Designing a minibinder against a DMP19 domain protein

The starting design is an 87-residue minibinder that lays two helices against its target, a bacterial DNA mimic protein DMP19 C-terminal domain-containing protein. Every structure and binding outcome described here is computed, not measured.

Target sequence: MDKQEVAELVKVMEDEVNKGGFHQFFYNNAGDNTMEIIQALETIGALKMADIVKRAASMFPGGIPPKDRFVRQRILLANFPHAVAFESLNNEFFDYPDNLSSLVKRHLQQG

Starting design: DLDLADFDLDDLDIDPDDFDPENRSSYFQAFAREIYRRASKSGGKISDDELHALLRKIRKLAKPVNDKEQFRKFYETVKRMMKLLFQ

This is the structural model for those sequences.
């Protein structure tokens, strides 16, 4: 995974969760890349954020959100019809335990 | 002195008098959606770095907020910050 791809994956996740929490993140196309996003966060050293996303992903039956967006949306609405299910994890993200902007910049600057 | 009458957040459907500390991420999300909307309308005048810097500042200001009076002051501060960035 190249450095620009890592940066874009982190950016897309942060933007979706900022706007509508993990429910919106999993509902939209960014959720297709949940596992790649976890790997990107680990790559830049954002281990607290990676843990938050892992725990959100583990709430899906089978412990992994499906890559197919329509399958994932159906599961999401059937099991978590209200965004409140992710509220505790949304609050952990809101506390911003890793400075994603700094970590992405540092990663982009490394050879 | 900033004229806040020209900068209206009423579309956010946030009533500071209804503040519930258990909903802090929901209030942040409402501010974030408006900030992303205004940034997209700026035609690129607001960079992603500036947008995320604003969001980080809002998070820091929001952390100690635990009651309606603190939330009202925070809300007015966010309005001023957004007016300065998007005017």
């Amino acid at each position: 995974m190249d450095k620009q791809e890592v940066a874009e994956l982190v950016k897309v996740m942060e933007d979706e969760v900022n706007k509508g929490g993990f429910h919106q993140f999993f509902y939209n196309n960014a959720g297709d890349n949940t596992m790649e996003i976890i790997q990107a966060l680990e790559t830049i050293g954002a281990l607290k954020m990676a843990d938050i996303v892992k725990r959100a992903a583990s709430m899906f039956p089978g412990g992994i959100p499906p890559k197919d967006r329509f399958v994932r949306q159906r599961i999401l609405l059937a099991n978590f019809p209200h965004a409140v299910a992710f509220e505790s994890l949304n609050n952990e993200f809101f506390d911003y335990p890793d400075n994603l902007s700094s970590l992405v910049k540092r990663h982009l600057q490394q050879g | 002195d900033l004229d806040l009458a020209d900068f209206d957040l009423d579309d956010l459907d946030i009533d500071p008098d209804d503040f519930d500390p258990e909903n802090r991420s929901s209030y942040f999300q409402a501010f974030a959606r408006e900030i992303y909307r205004r940034a997209s309308k700026s035609g690129g005048k607001i960079s992603d770095d500036e947008l995320h810097a604003l969001l980080r500042k809002i998070r820091k200001l929001a952390k100690p907020v635990n009651d309606k009076e603190q939330f009202r002051k925070f809300y007015e501060t966010v309005k001023r910050m957004m007016k300065l960035l998007f005017q």

The binder's first helix, from S25 to Y36, covers target D15, N18, K19 and G20 and reaches target E87, N90, N91 and F94. Its second helix, from D48 to K63, runs from target K11, past D15 and N18, to the stretch around F94, D95 and Y96. Each trial makes one or two swaps in the best design so far, called the parent, and is judged against it.

1. The first trial swaps A to I at position 62, in the second helix, where the alanine rests against target F94. The variant's predicted grip on the target is about as tight as before, so the parent stays. The isoleucine finds no lasting partner. Elsewhere, salt bridges form to target K105 and D95, while a salt bridge to target K11 and a hydrogen bond to target S101 disappear. These gains and losses may roughly cancel.

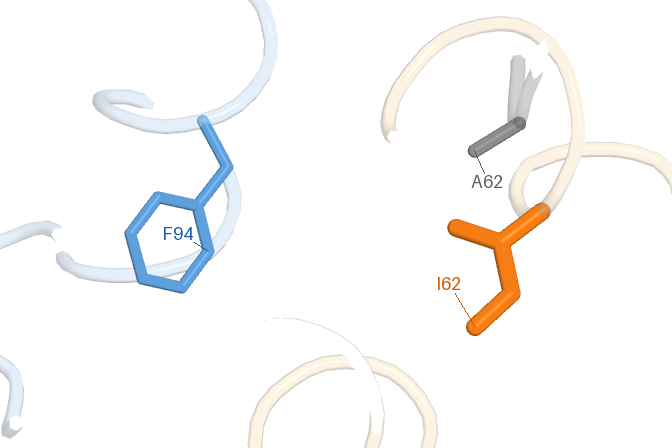
A to I at position 62 beside target F94, with the old side chain in gray, the new one in orange and the target's residues in blue. Throughout, dashed lines are the polar contacts of just the one model drawn; a bond that most other predictions lack is treated as absent in the text.

2. Next is Q to R at position 29, in the first helix, where the glutamine lies against target K19 and G20. The change increases the binder's predicted affinity, and this variant becomes the parent. The arginine keeps those contacts, extends to target N18 and N90, and forms a salt bridge with target E87. Its greater reach and positive charge probably help it join the two target segments that make up this site.

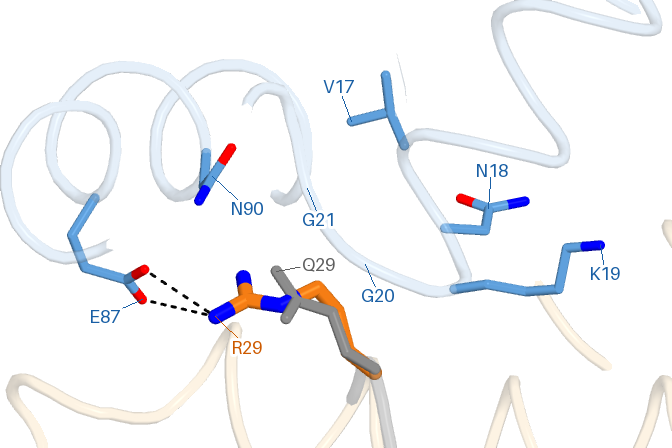
Q to R at position 29, with target N18, K19, G20, E87 and N90.

3. This trial swaps Y to H at position 36, in the first helix. The tyrosine lies across target D15, N18 and K19, hydrogen bonding to D15 and N18. The variant's modelled grip loosens sharply, and the swap is dropped. The binder can no longer be placed reliably on the target, so there are no new contacts to read. Histidine is shorter and may be unable to supply the same packing and hydrogen bonds at once.

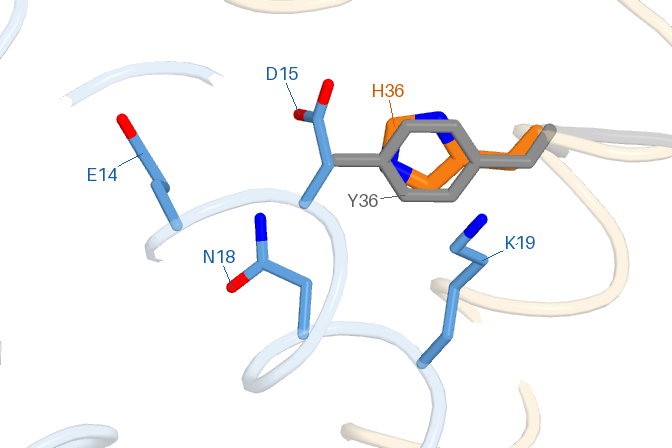
Y to H at position 36, overlaid on the parent's pose, with target E14, D15, N18 and K19.

4. Two swaps come together: R to E at position 29 and Y to I at position 36. The arginine pairs with target E87, and the tyrosine bonds to target D15 and N18. With both swaps, the binder's predicted hold loosens greatly, and the parent stays. No dependable arrangement of the complex emerges. Glutamate could repel target E87, and the isoleucine side chain cannot hydrogen bond, but this trial cannot separate the two effects.

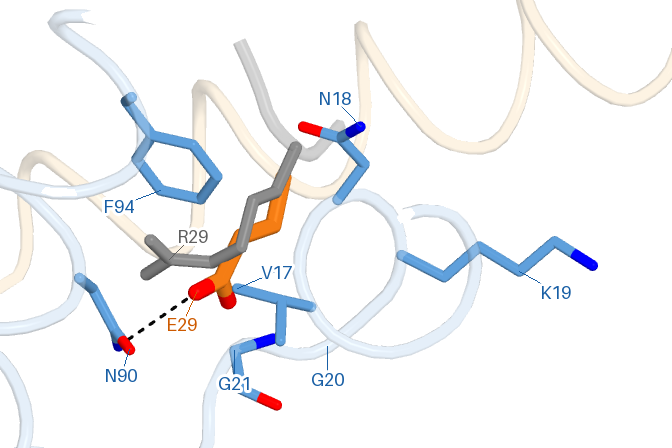
R to E at position 29, with target N18, K19, G20, N90 and F94.

5. The swap is F to H at position 28, a first-helix residue that touches target N18 and F94. Predicted binding goes far down, so the phenylalanine is kept. The variant's position on the target is uncertain. A smaller, more polar ring may be a poorer partner for target F94, or may support the binder's own fold less well.

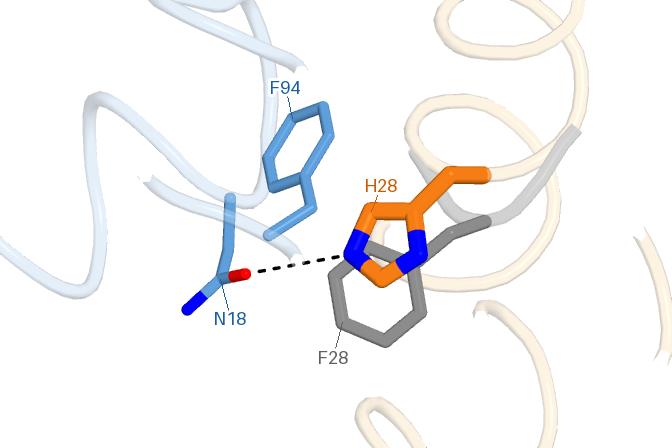
F to H at position 28, with target N18 and F94.

6. Here Y to I at position 36 is paired with L to A at position 84. The tyrosine covers target D15, N18 and K19, while the leucine, in the third helix, has no regular partner on the target. The pair appears highly detrimental to predicted binding and is discarded. The model gives no trustworthy placement. Losing the tyrosine is a plausible cause, given trial 3, although trimming the leucine could also weaken the binder's fold.

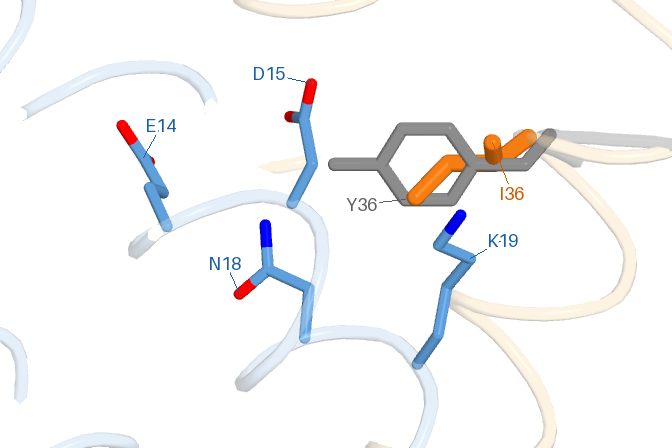
Y to I at position 36, overlaid on the parent's pose, with target E14, D15, N18 and K19.

7. This trial swaps R to L at position 33, in the first helix. The arginine lies along target K19 and hydrogen bonds to its backbone. The variant's computed grip is far looser than before, and the arginine stays. No clear binding geometry remains. A leucine side chain cannot donate a hydrogen bond, which suggests that the link to the target backbone matters, even though it brings two positive residues close together.

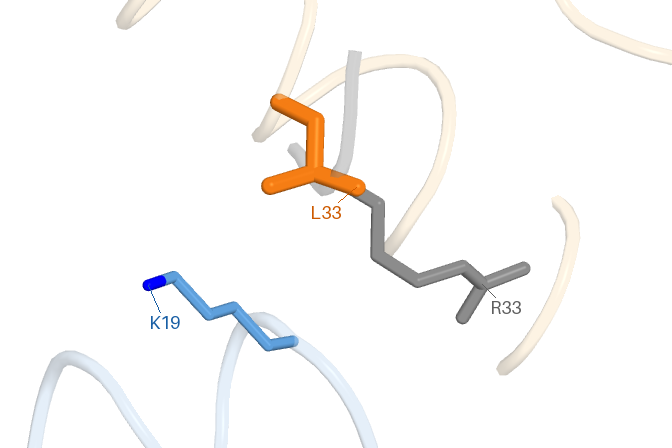
R to L at position 33, with target K19.

8. Now comes R to L at position 29, where the arginine touches target N18, K19, G20 and N90 and pairs with E87. The change greatly decreases the binder's expected affinity and is not kept. The leucine settles against target G20, G21 and F94, without the salt bridge or the contacts to N18, K19 and N90. Binder S25 and A32 also lose contacts, while binder H52 and L55 gain some. A modest, purely nonpolar side chain seems insufficient for this partly polar patch.

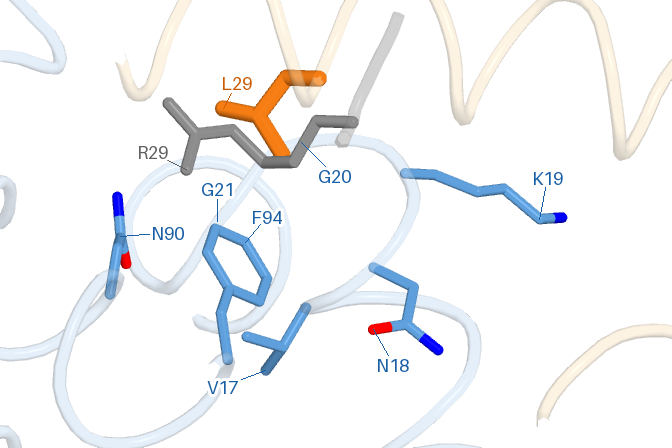
R to L at position 29, with target N18, K19, G20, G21, N90 and F94.

9. The swap is D to A at position 48, in the second helix, where the aspartate forms a salt bridge with target K11. The variant's predicted grip loosens greatly, and the parent stands. The complex is too uncertain to inspect. The lost charge pair may contribute, but that bridge also vanishes in trial 1 at no evident net cost, so the contacts alone do not explain the result.

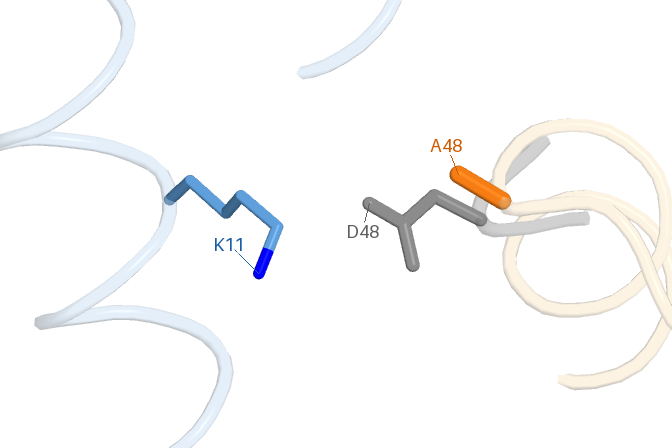
D to A at position 48, overlaid on the parent's pose, with target K11.

10. This trial combines L to M at position 9 with R to Y at position 29. The leucine sits in a loop with no lasting target contact, and the arginine links target N18, K19 and G20 to E87 and N90. With these swaps, the binder's modelled hold tightens, and both pass into the new parent. The tyrosine spreads over target N18, K19, G20, G21 and F94 and hydrogen bonds to N90. Binder H52 gains contact with target E14, binder L55 meets target N18, and binder K63 pairs with target D95, while binder S25 lets go of target N91 and F94. Glycines leave backbone exposed, so a flat ring with a polar tip plausibly suits this surface. The methionine has no steady target partner, but its share of the gain is not tested separately.

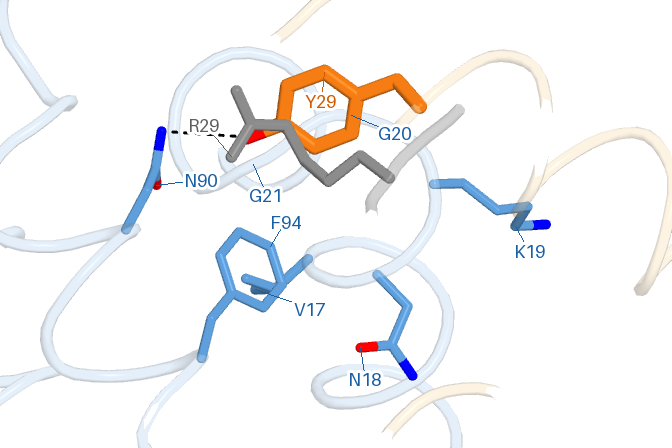
R to Y at position 29, with target N18, K19, G20, G21, N90 and F94.

11. Next is L to K at position 55, in the second helix, where the leucine now leans on target N18. Computed binding goes down steeply, so the leucine remains. The binder takes up no well-defined position. Lysine may bring a charge into a sheltered part of the interface, where it would shed water without a suitable partner.

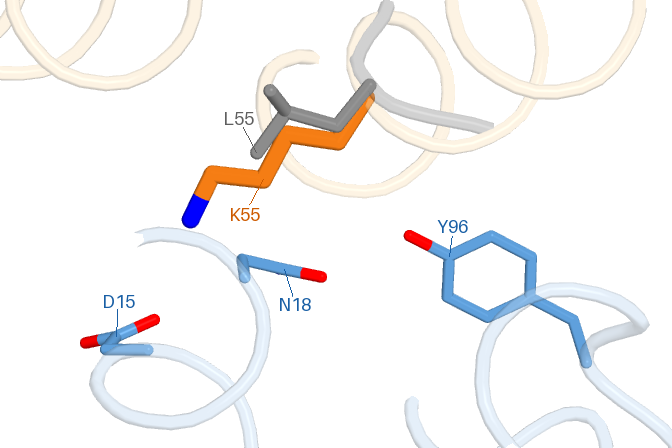
L to K at position 55, overlaid on the parent's pose, with target D15, N18 and Y96.

12. The swaps are Y to S at position 29 and R to L at position 59. The tyrosine covers the patch around target G20, and the arginine, in the second helix, lies against target F94 and Y96. Together they appear strongly detrimental to predicted binding, and neither is kept. The serine hydrogen bonds to the backbone of target N18 and touches K19, but leaves G20, G21, N90 and F94. The leucine retains target F94 and loses Y96. Binder F28 regains target N18 and F94, while binder D48 leaves target K11. Reduced coverage by either shorter side chain could account for the loss.

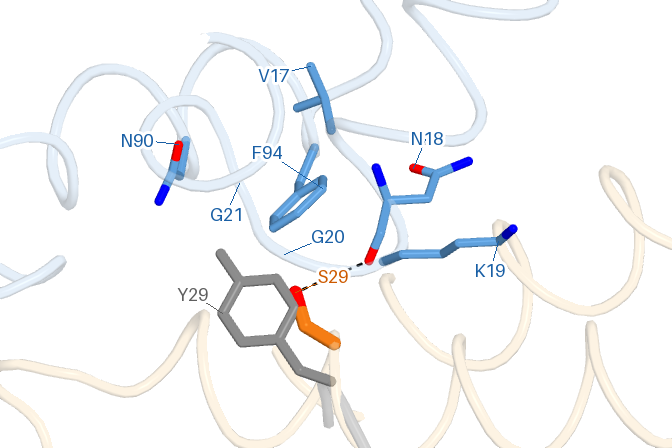
Y to S at position 29, with target N18, K19, G20, G21, N90 and F94.

13. Here D to S at position 1, at the binder's loop end, accompanies F to R at position 28. Neither residue touches the target consistently in this parent. The variant's predicted grip is much looser than before, and it is set aside. Its placement is unreliable, and direct contacts offer no explanation. Read with trial 5, the result hints that binder F28 has a supporting nonpolar role, though an effect from position 1 cannot be excluded.

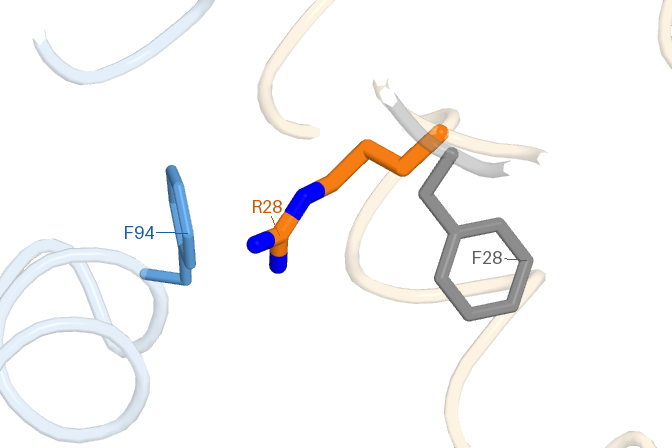
F to R at position 28, overlaid on the parent's pose, with target F94.

14. This trial swaps Y to R at position 29 and Y to V at position 36. The first tyrosine spans target N18 through G21 and bonds to N90, and the second bonds to target D15 and N18. The changes greatly decrease the binder's computed affinity, so both tyrosines stay. No credible docking is found. Since arginine serves at position 29 in an earlier parent, suspicion falls mainly on the valine, which has neither ring nor hydroxyl, although it is not tested alone.

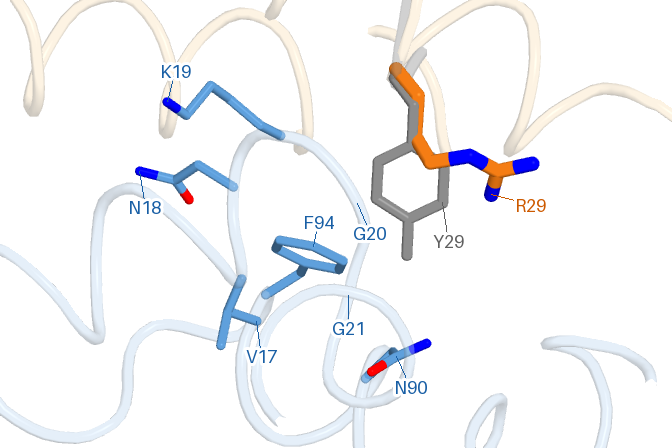
Y to R at position 29, overlaid on the parent's pose, with target N18, K19, G20, G21, N90 and F94.

15. Two second-helix swaps follow, R to K at position 56 and R to W at position 59. Both arginines touch target Y96, and the latter also meets target F94. The variant's expected grip loosens greatly, and the parent is retained. The lysine still reaches target Y96, whereas the tryptophan lies against target N91 and F94. Binder F28 and H52 gain contacts, and binder D48 loses target K11. As in trial 12, position 59 gives up target Y96, which may matter, but the lysine could share responsibility.

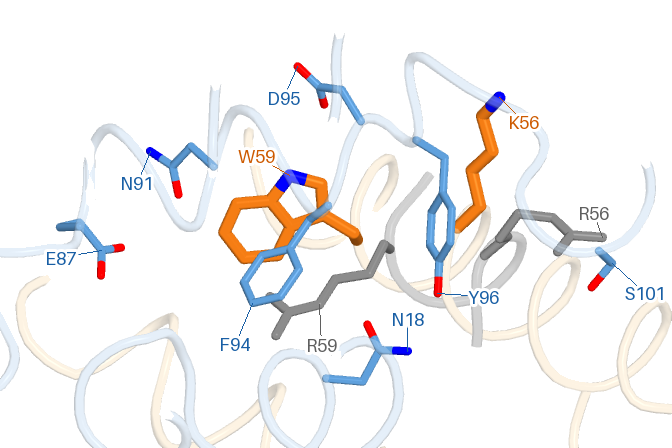
R to W at position 59 and R to K at position 56, with target N91, F94, D95, Y96 and S101.

16. The swaps are R to W at position 33 and R to A at position 59. The first arginine bonds to the backbone of target K19, and the second rests on target F94 and Y96. With this pair, the binder's predicted hold loosens by a wide margin, and neither swap is carried forward. The binding geometry is unresolved. Tryptophan may fail to reproduce the backbone bond, and alanine is probably too short to cover the aromatic rings.

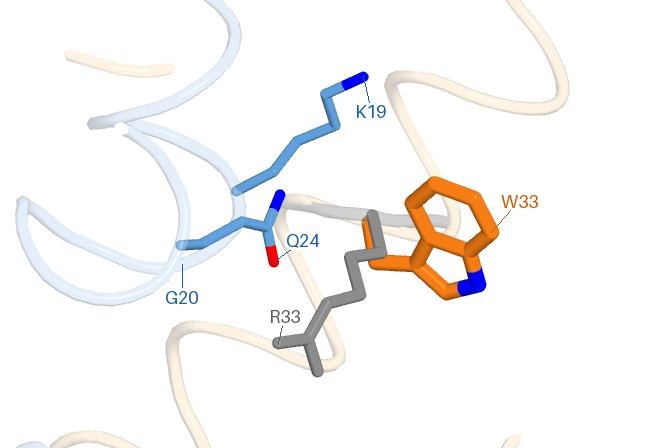
R to W at position 33, overlaid on the parent's pose, with target K19, G20 and Q24.

17. This trial pairs F to R at position 28 with H to Q at position 52. The phenylalanine has no persistent target contact, while the histidine, in the second helix, touches target E14 and hydrogen bonds to target D15. Modelled binding goes far down, and the parent stays. The binder cannot be positioned with confidence. This fits the other replacements of binder F28, but losing the histidine's contacts could also contribute.

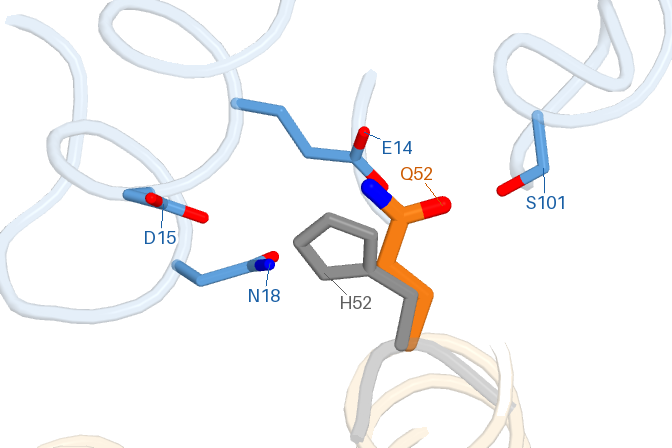
H to Q at position 52, overlaid on the parent's pose, with target E14, D15, N18 and S101.

The best design overall comes from trial 10 and differs from the start by L to M at position 9 and Q to Y at position 29. Its predicted binding is far better than the starting design's, and its interface is modelled with confidence.

Final design: DLDLADFDMDDLDIDPDDFDPENRSSYFYAFAREIYRRASKSGGKISDDELHALLRKIRKLAKPVNDKEQFRKFYETVKRMMKLLFQ

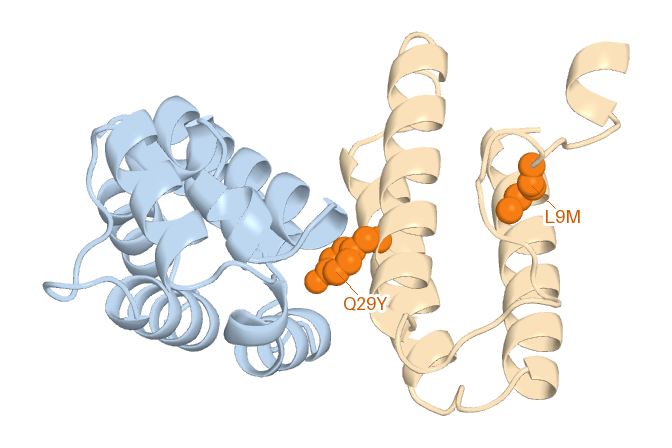
The whole final complex, with the target in pale blue, the binder in pale orange and the side chains that differ from the start as orange spheres.

The predictions favor a binder whose first helix combines broad packing with hydrogen bonds. At position 29 they favor a large side chain with a polar end: tyrosine, covering target N18 through G21 and F94 while bonding to N90, or else arginine reaching target E87. They also favor tyrosine at position 36 for target D15 and N18, and arginine at position 33 for the backbone of target K19.

On the second helix, the predictions favor aspartate at position 48 near target K11 and nonpolar leucine at position 55 against target N18. Histidine at position 52 and the arginines at 56 and 59, beside target Y96, look worth keeping, though that evidence comes only from paired swaps. Binder D49 and K63 add salt bridges to target K105 and D95 but are never varied. The changes to avoid, on these predictions, are trading the polar groups at positions 29, 33, 36 or 48 for aliphatic side chains, shortening the ring side chain at 36, placing a positive charge at 55, and putting a polar or charged residue in place of binder F28, even when it shows no steady contact with the target.